# Minibinder mutations against an Armatimonadota photo-lyase

A phenylalanine on one of the target's helices was the hub of this site, with side chains from two helices and a loop of the starting binder gathered around it. The target was deoxyribodipyrimidine photo-lyase from an Armatimonadota bacterium, and the binder had 64 residues. All structures and effects here are model predictions, untested by experiment.

Target sequence: MKQVVWLLEDSLGPIDPALKALTEAPAVYIYDEERLRTHPTSFKRLFFIYESLVETFAGRSAPCEIRRGNLVREMIDFCRKYGAEEIHVTRSPSPAYRLWTEQLRHTLVVVEYAPETLVKWSGRPPRRFLELWERAYPQLLPEAGAASDEAEES

Starting binder: MANSKEMLEILIELLKKLAREQNMTPEELAKEFEEFRKSFEGKSYRRFGITPEEFIEAFKELIQ

This is the structural model for those sequences.
Amino acid sequence: MKQVVWLLEDSLGPIDPALKALTEAPAVYIYDEERLRTHPTSFKRLFFIYESLVETFAGRSAPCEIRRGNLVREMIDFCRKYGAEEIHVTRSPSPAYRLWTEQLRHTLVVVEYAPETLVKWSGRPPRRFLELWERAYPQLLPEAGAASDEAEES
Amino acid sequence: MANSKEMLEILIELLKKLAREQNMTPEELAKEFEEFRKSFEGKSYRRFGITPEEFIEAFKELIQ
């Protein structure tokens, strides 16, 4: 009966199908430390994910959490905290997602949602997301050349 | 609903662990910190529950 939403970086935003379907459910994002160690991600990118999560959660009255550690363990623990038996998640193409869902299904029901297939992003966020971002953070978007150029040289 | 300060602390602790595990040099850490600091200058993040000063303070442990 009780349900939670598991968010992945592939579909961050209030339009995420699982978030839209379950407006009253607790939601969680988990930084998986093993994946981050084996597939290094810039600190700038990790902060961008954090900012996206804060925006995504800002409109929800239900509990929202960011966690870190072992994803399967933290996801099970999150479900236990809220007495949830079902994890609702928007499907990711990532191989890590497949391994995680295999392990989670030993203990919990994983309900998958189809990702909204708009335009292939070619590595960009959706246009609506960028418009909202620019209105909320006009000076936080990287002054496009300067900060990015410096980051690339490190 | 968890507050934004708790969420920021999770991020900072993650960054500290990753920096240690990746053996980042002090120069690499300083570069990352400076990029974050510049992105916060002149901005208010009150609706996200963080300030530039709070971010800088939490990040000092990574550099010092």
């Amino acid at each position: 009966m009780k349900q939670v939403v598991w968010l992945l970086e592939d579909s961050l935003g209030p339009i995420d199908p699982a978030l839209k379907a379950l407006t009253e459910a607790p939601a969680v994002y988990i930084y998986d430390e093993e994946r981050l160690r084996t597939h290094p991600t810039s600190f700038k990118r990790l902060f961008f994910i954090y900012e996206s999560l804060v925006e995504t959660f800002a409109g929800r009255s239900a509990p929202c959490e960011i966690r870190r550690g072992n994803l399967v363990r933290e996801m099970i623990d999150f479900c236990r905290k809220y007495g949830a038996e079902e994890i609702h998640v928007t499907r990711s193409p990532s191989p890590a997602y497949r391994l995680w869902t295999e392990q989670l299904r030993h203990t919990l029901v994983v309900v998958e949602y189809a990702p909204e297939t708009l335009v292939k992003w070619s590595g960009r966020p959706p246009r609506r997301f960028l418009e909202l971002w620019e209105r909320a953070y006009p000076q936080l978007l990287p002054e496009a050349g300067a900060a990015s150029d410096e980051a690339e040289e490190s | 609903m968890a507050n934004s300060k708790e969420m920021l602390e999770i991020l900072i602790e993650l960054l500290k662990k990753l920096a240690r595990e990746q053996n980042m040099t002090p120069e690499e850490l300083a570069k990352e910190f400076e990029e974050f600091r510049k992105s916060f200058e002149g901005k208010s993040y009150r609706r996200f529950g963080i300030t530039p000063e709070e971010f800088i303070e939490a990040f000092k442990e990574l550099i010092q």

That hub, the target's Phe43, belonged to a hydrophobic surface with Leu36, Leu46, Phe47 and Tyr50, along which the binder's first helix lay. Every mutation was made in the binder, and each variant was compared with the template, meaning the best design up to that point.

## 1. S39E

With S39E, the complex was predicted to form about as readily as before. The binder's Ser39, in helix 2, had made no steady contact, whereas glutamate formed a salt bridge with the target's Lys44. Exposed charge pairs often gain little over being hydrated, which may explain why this one brought no clear benefit. The template kept serine.

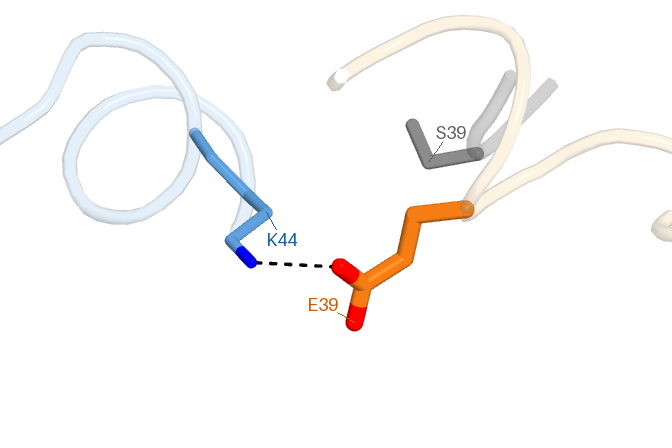
S39E beside the target's Lys44, with the old side chain in gray, the new one in orange and target residues in blue. The close-ups each come from a single predicted structure, whose polar contacts are dashed; the text counts only contacts that most of the models share.

## 2. A2Q

When A2Q was applied, modelled binding strengthened. Ala2, in the binder's N-terminal loop, had only grazed the target's Cys64. Glutamine reached further, lying against Glu65 and Ile66 of that strand and hydrogen bonding to the Ile66 backbone. Its amide probably helped anchor the end of the binder. This variant became the template.

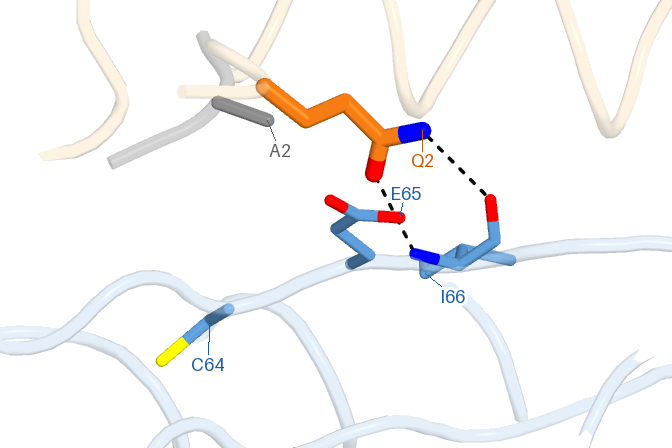
A2Q with the target's Cys64, Glu65 and Ile66.

## 3. M7I

Predicted affinity fell sharply with M7I. Met7, in the binder's first helix, had rested on the target's Phe57, Cys64 and Ile66. Isoleucine kept Ile66 and met Tyr50 but lost the other two, while the binder's Leu11 and Leu15 came away from the target's Leu46. A short, branched side chain apparently could not match methionine's flexible reach. Methionine stayed.

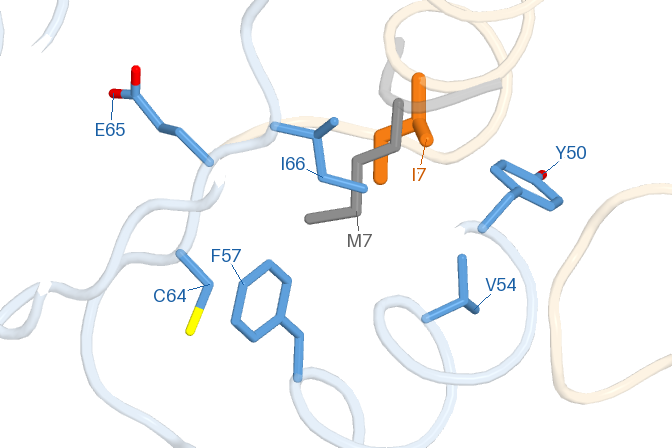
M7I among the target's Tyr50, Val54, Phe57 and Cys64 to Ile66.

## 4. L14P, L15V, F48M

The L14P, L15V, F48M variant was predicted to bind far less tightly than the template, and no reliable binding mode emerged. The binder's Leu14 had covered the target's Tyr31, Glu33, Leu36 and Arg68, Leu15 had covered Phe43 and Leu46, and the binder's loop residue Phe48 had touched Val54. Proline disrupts helical hydrogen bonding, making L14P the likeliest cause, although it was not tested alone. All three were dropped.

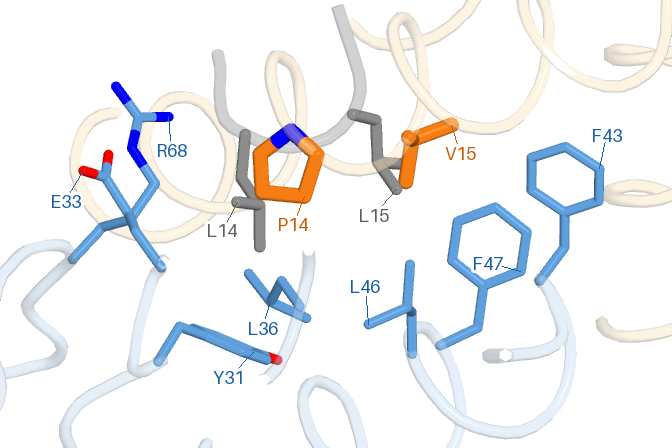
L14P and L15V with target residues including Tyr31, Leu36, Phe43 and Leu46.

## 5. A19S

For A19S, computed binding was on par with the template's. Ala19 in the binder's first helix had touched the target's Phe43, and serine only brushed it. That small contact seemed dispensable. The template was unchanged.

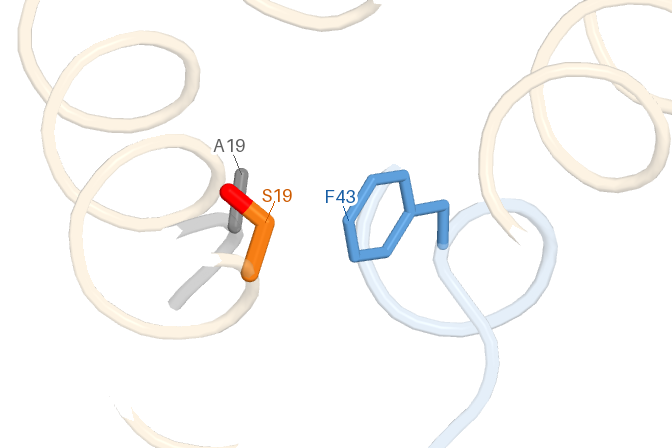
A19S next to the target's Phe43.

## 6. K17N, F36E, R47M

With K17N, F36E and R47M together, the complex was expected to form less readily. Asparagine in helix 1 lost the binder's salt bridge to the target's Glu33, and methionine in the loop lost another to Glu55. Glutamate in helix 2 gave up the packing of the binder's Phe36 on the target's Phe47. Any of these losses could have mattered, and the set was discarded.

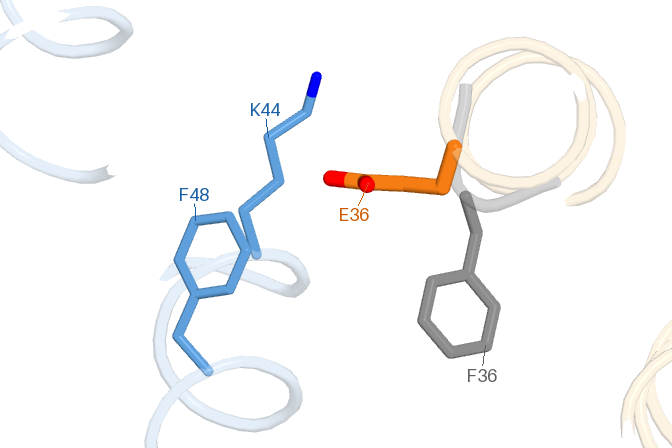
F36E near the target's Lys44 and Phe48.

## 7. L8A, L11W, E21I, E32M

Once L8A, L11W, E21I and E32M were applied, predicted binding weakened greatly and the binder could not be placed with confidence. Its Leu8 had lain on the target's Tyr50, and Leu11 on Leu46, Phe47 and Tyr50. The binder's Glu21 had paired with Arg37, and Glu32 had rested on Phe43. Tryptophan may have been too bulky for the middle of the interface, but the four effects could not be separated. None was kept.

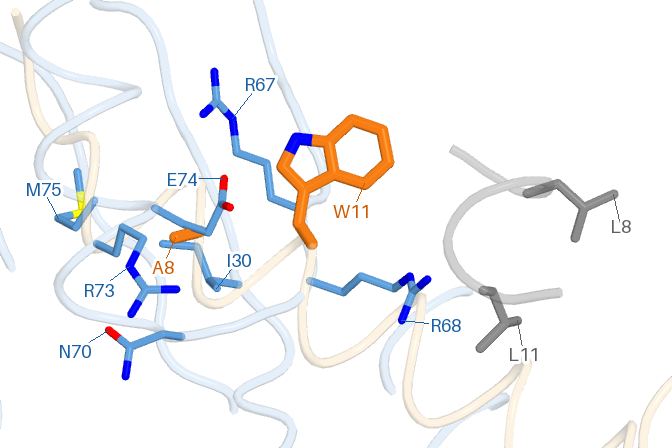
L11W and L8A laid onto the earlier design's pose, with target residues including Ile30, Arg67 and Arg68.

## 8. Q2V, K17Y, S39K

Modelled affinity diminished with Q2V, K17Y and S39K. Valine touched the target's Cys64 but could not supply glutamine's side-chain hydrogen bond to Ile66. Tyrosine lay against the target's Glu33 without lysine's salt bridge, and the new Lys39 only skimmed Glu51. Losing the two polar links was a plausible cause, and the template stood.

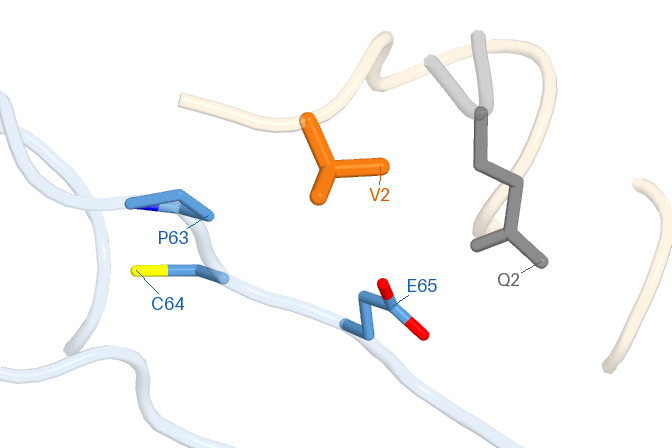
Q2V with the target's Pro63, Cys64 and Glu65.

## 9. L11F, L15I, Q22R, I50L

The L11F, L15I, Q22R, I50L variant was predicted to bind more tightly, in a shifted pose. In the binder's first helix, Phe11 kept leucine's contacts with the target's Leu46, Phe47 and Tyr50 and added Tyr31. The binder's Ile15 added Phe47 to its existing partners, Phe43 and Leu46.

The binder's Gln22 had made no lasting contact, but arginine lay on the target's Pro40 and Phe43 and hydrogen bonded to the Thr41 backbone. The binder's loop position 50 stayed clear of the target. Fuller coverage of the aromatic surface probably helped, though no single mutation could be credited. All four entered the template.

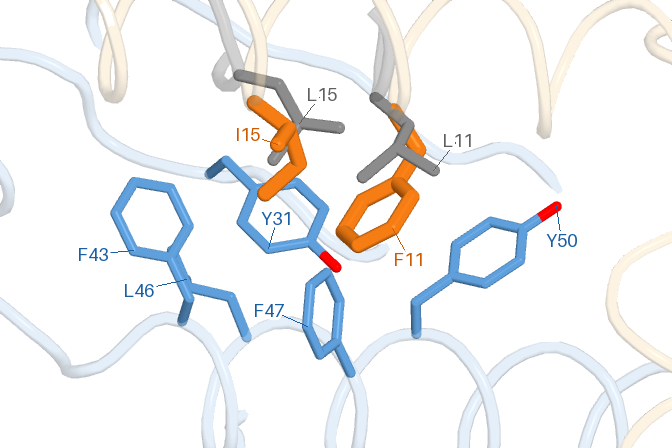
L11F and L15I against the target's Tyr31, Phe43, Leu46, Phe47 and Tyr50.

## 10. M1Y, M7Y, E13D

For M1Y, M7Y and E13D, computed binding was much weaker. The binder's Tyr7 touched more of the target than methionine had, and hydrogen bonded to the Cys64 backbone. However, the pose moved and the binder's Gln2 lost its hold on Glu65 and Ile66. Its first residue moved from the target's Pro63 to Ala58, while position 13 remained marginal. The rigid ring at position 7 may have displaced the N-terminal anchor. The variant was set aside.

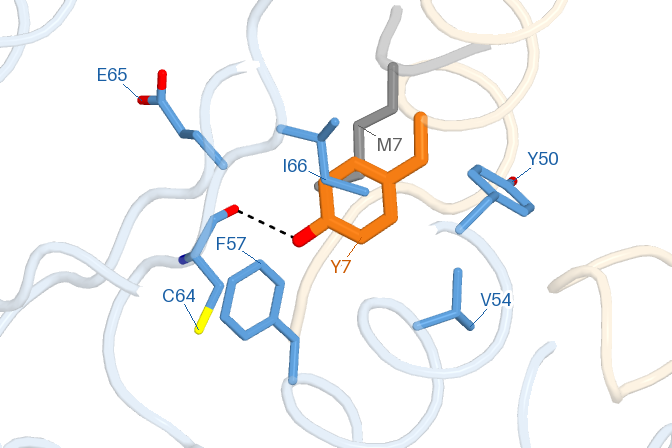
M7Y among the target's Tyr50, Val54, Phe57 and Cys64 to Ile66.

## 11. F33H

With F33H, the complex was expected to form about as readily as the template's. Histidine in the binder's second helix packed on the target's Phe47 as phenylalanine had, despite a change in pose. A more polar ring seemed adequate here, but the template retained Phe33.

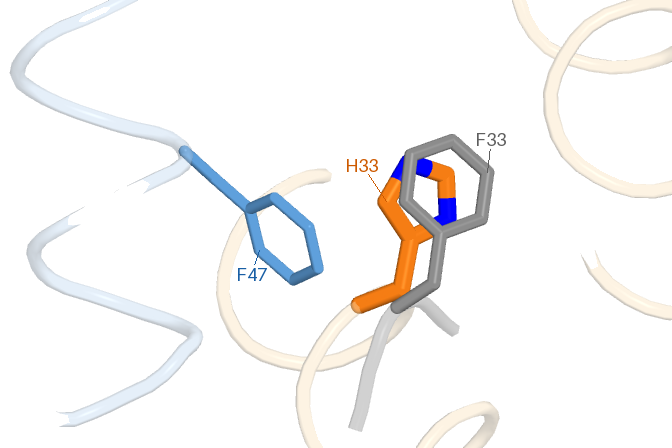
F33H beside the target's Phe47.

## 12. L8R, F48L, G49H

When L8R, F48L and G49H were applied, predicted binding strengthened and the pose shifted. In helix 1, arginine largely gave up leucine's contact with the target's Tyr50. In the loop, the binder's Leu48 also left Tyr50 but stayed on Glu51.

The binder's Gly49 had had no steady partner, whereas histidine lay on the target's Glu51 and Val54 and hydrogen bonded to Glu55. The backbone of binder residues 49 and 50 bonded to Glu51, and the binder's Arg46 formed a salt bridge with Glu55. This network around the two acids plausibly outweighed the lost packing, though the mutations were only assessed together. All three were carried forward.

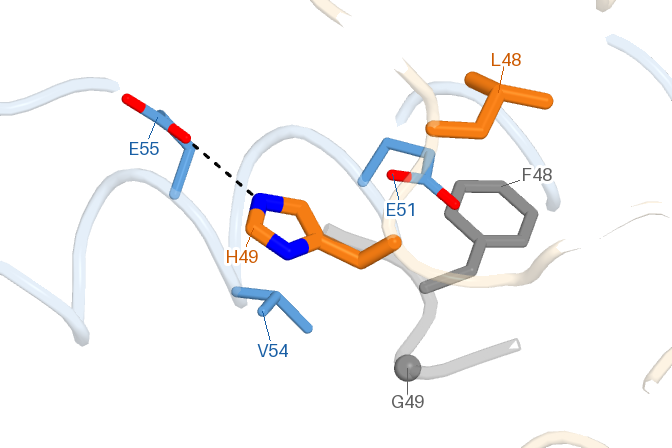
F48L and G49H with the target's Glu51, Val54 and Glu55.

## 13. Q2M, L18V, A19L

Predicted affinity dropped steeply with Q2M, L18V and A19L. Methionine lost the hydrogen bond to the target's Ile66, and valine no longer reached Leu36 or Phe43. The binder's new Leu19 did meet Phe43, but the pose changed and its Ile15, Arg22 and Met24 all left that ring. The rearranged packing and missing anchor may both have contributed. Nothing was adopted.

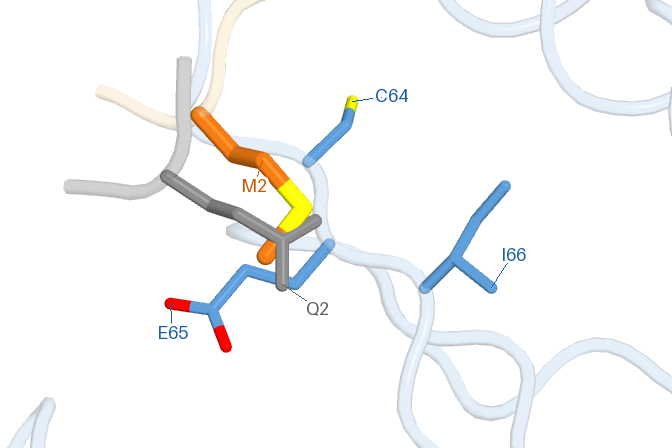
Q2M with the target's Cys64, Glu65 and Ile66.

## 14. S44F

The S44F variant was modelled as binding less tightly. Ser44, in the binder's second helix, had been clear of the target, and phenylalanine barely reached the target's Leu130. The salt bridge between the binder's Arg46 and the target's Glu55 disappeared, although new packing appeared on the target's Phe43 and Phe48. The ring may have disturbed the adjoining loop, but the contacts did not settle the cause. Serine stayed.

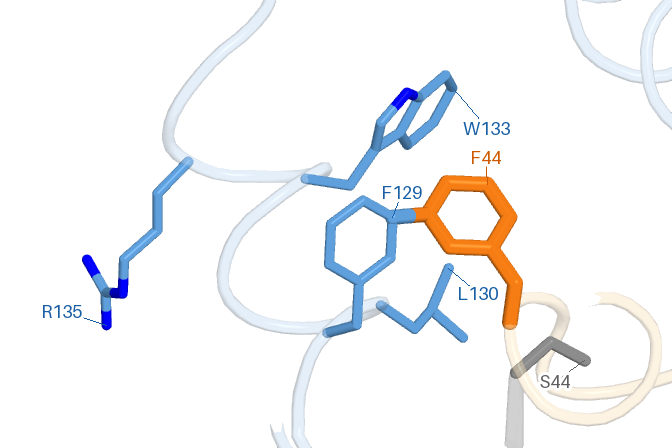
S44F near the target's Phe129, Leu130, Trp133 and Arg135.

## 15. F11L, I15V, A19L, Y45F

For F11L, I15V, A19L and Y45F, computed binding was weaker and the pose moved. The binder's Leu11 lost the target's Tyr31 and Phe47, and its Val15 lost Leu46. Its Leu19 gained Phe43 while Leu18 came off it, and its loop residue Phe45 picked up the target's Pro142. These gains apparently did not make up for thinner central packing. The template was kept.

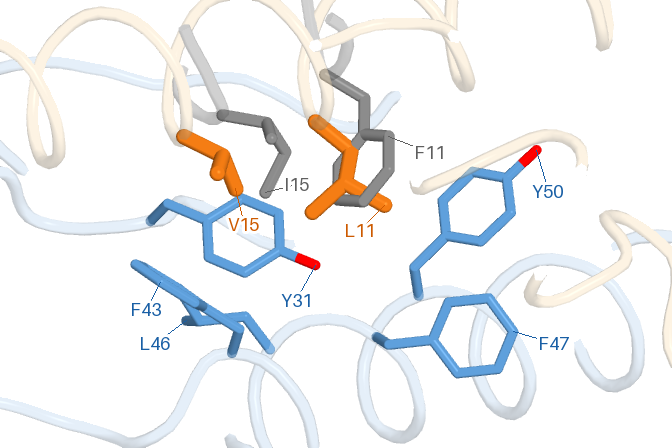
F11L and I15V against the target's Tyr31, Phe43, Leu46, Phe47 and Tyr50.

## 16. A19V, E32K, L48I

With A19V, E32K and L48I, the complex was predicted to form less readily. The binder's Val19 and Lys32 both packed on the target's Phe43, and Ile48 stayed on Glu51. However, the charge reversal put a lysine against the target's Lys44, and the shifted pose took the binder's Leu14 off Arg68. Repulsion was one possible explanation. The mutations were not retained.

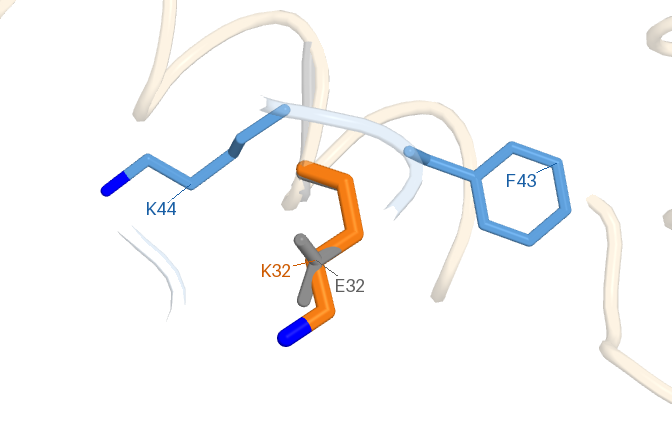
E32K beside the target's Phe43 and Lys44.

## 17. I10V, F11L, S39E, R46D

Once I10V, F11L, S39E and R46D were applied, modelled binding weakened severely. The binder's Val10 kept to the target's strand and its Glu39 again paired with Lys44, but Leu11 lost the target's Tyr31. Aspartate at binder position 46 abolished the salt bridge to Glu55 and put negative charge in a loop facing acids. These last two changes seemed the likeliest causes, though neither was isolated. The variant was discarded.

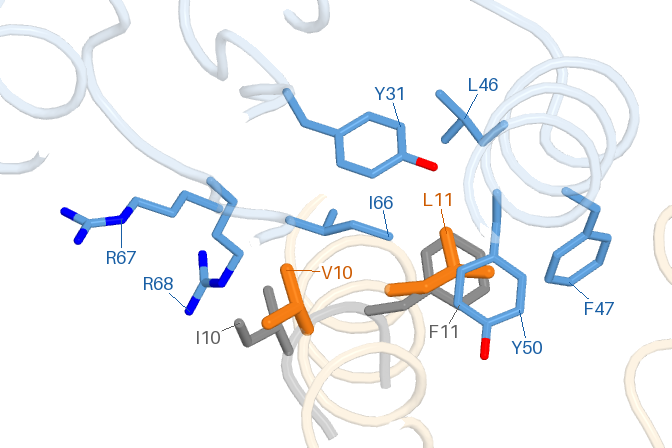
F11L and I10V with target residues including Tyr31, Leu46, Phe47, Tyr50 and Ile66.

## What the predictions favor

The best design was variant 12, carrying A2Q, L8R, L11F, L15I, Q22R, F48L, G49H and I50L. Its predicted binding was far better than the starting binder's, and its interface was modelled with confidence.

Final binder: MQNSKEMREIFIELIKKLARERNMTPEELAKEFEEFRKSFEGKSYRRLHLTPEEFIEAFKELIQ

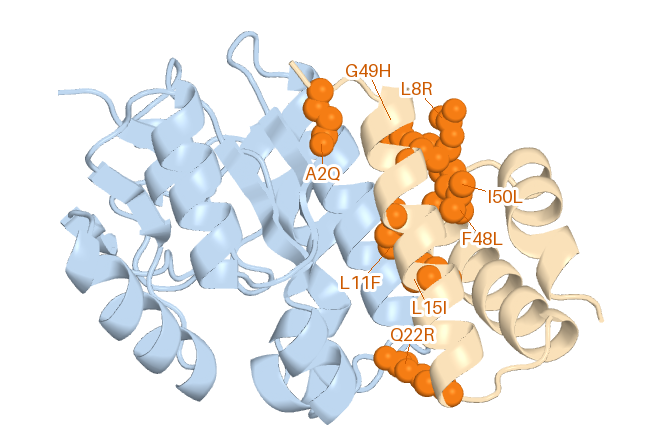
The final complex, with the target in pale blue, the binder in pale orange and side chains that differ from the start as orange spheres.

The predictions favored a well-filled hydrophobic face on the binder's first helix. Flexible Met7 served the target's Phe57, Cys64 and Ile66, aromatic Phe11 spanned Tyr31, Leu46, Phe47 and Tyr50, and aliphatic Leu14, Ile15 and Leu18 covered the surface running to Phe43. Rings at binder positions 33 and 36 lay on the target's Phe47.

Around that core, the favored designs had polar anchors. The binder's Gln2 and Arg22 bonded to the target's backbone, its Lys17 paired with Glu33, and its loop from Arg46 to Leu50, including His49, engaged Glu51 and Glu55.

On their own, isoleucine at binder position 7 and phenylalanine at 44 lowered predicted affinity. Combined variants argued, less conclusively, against proline or smaller side chains in the core, nonpolar residues at position 2, bulk at 19, and like charges facing the target's Lys44 or Glu55. Added contacts did not reliably help, particularly when established ones were lost with them.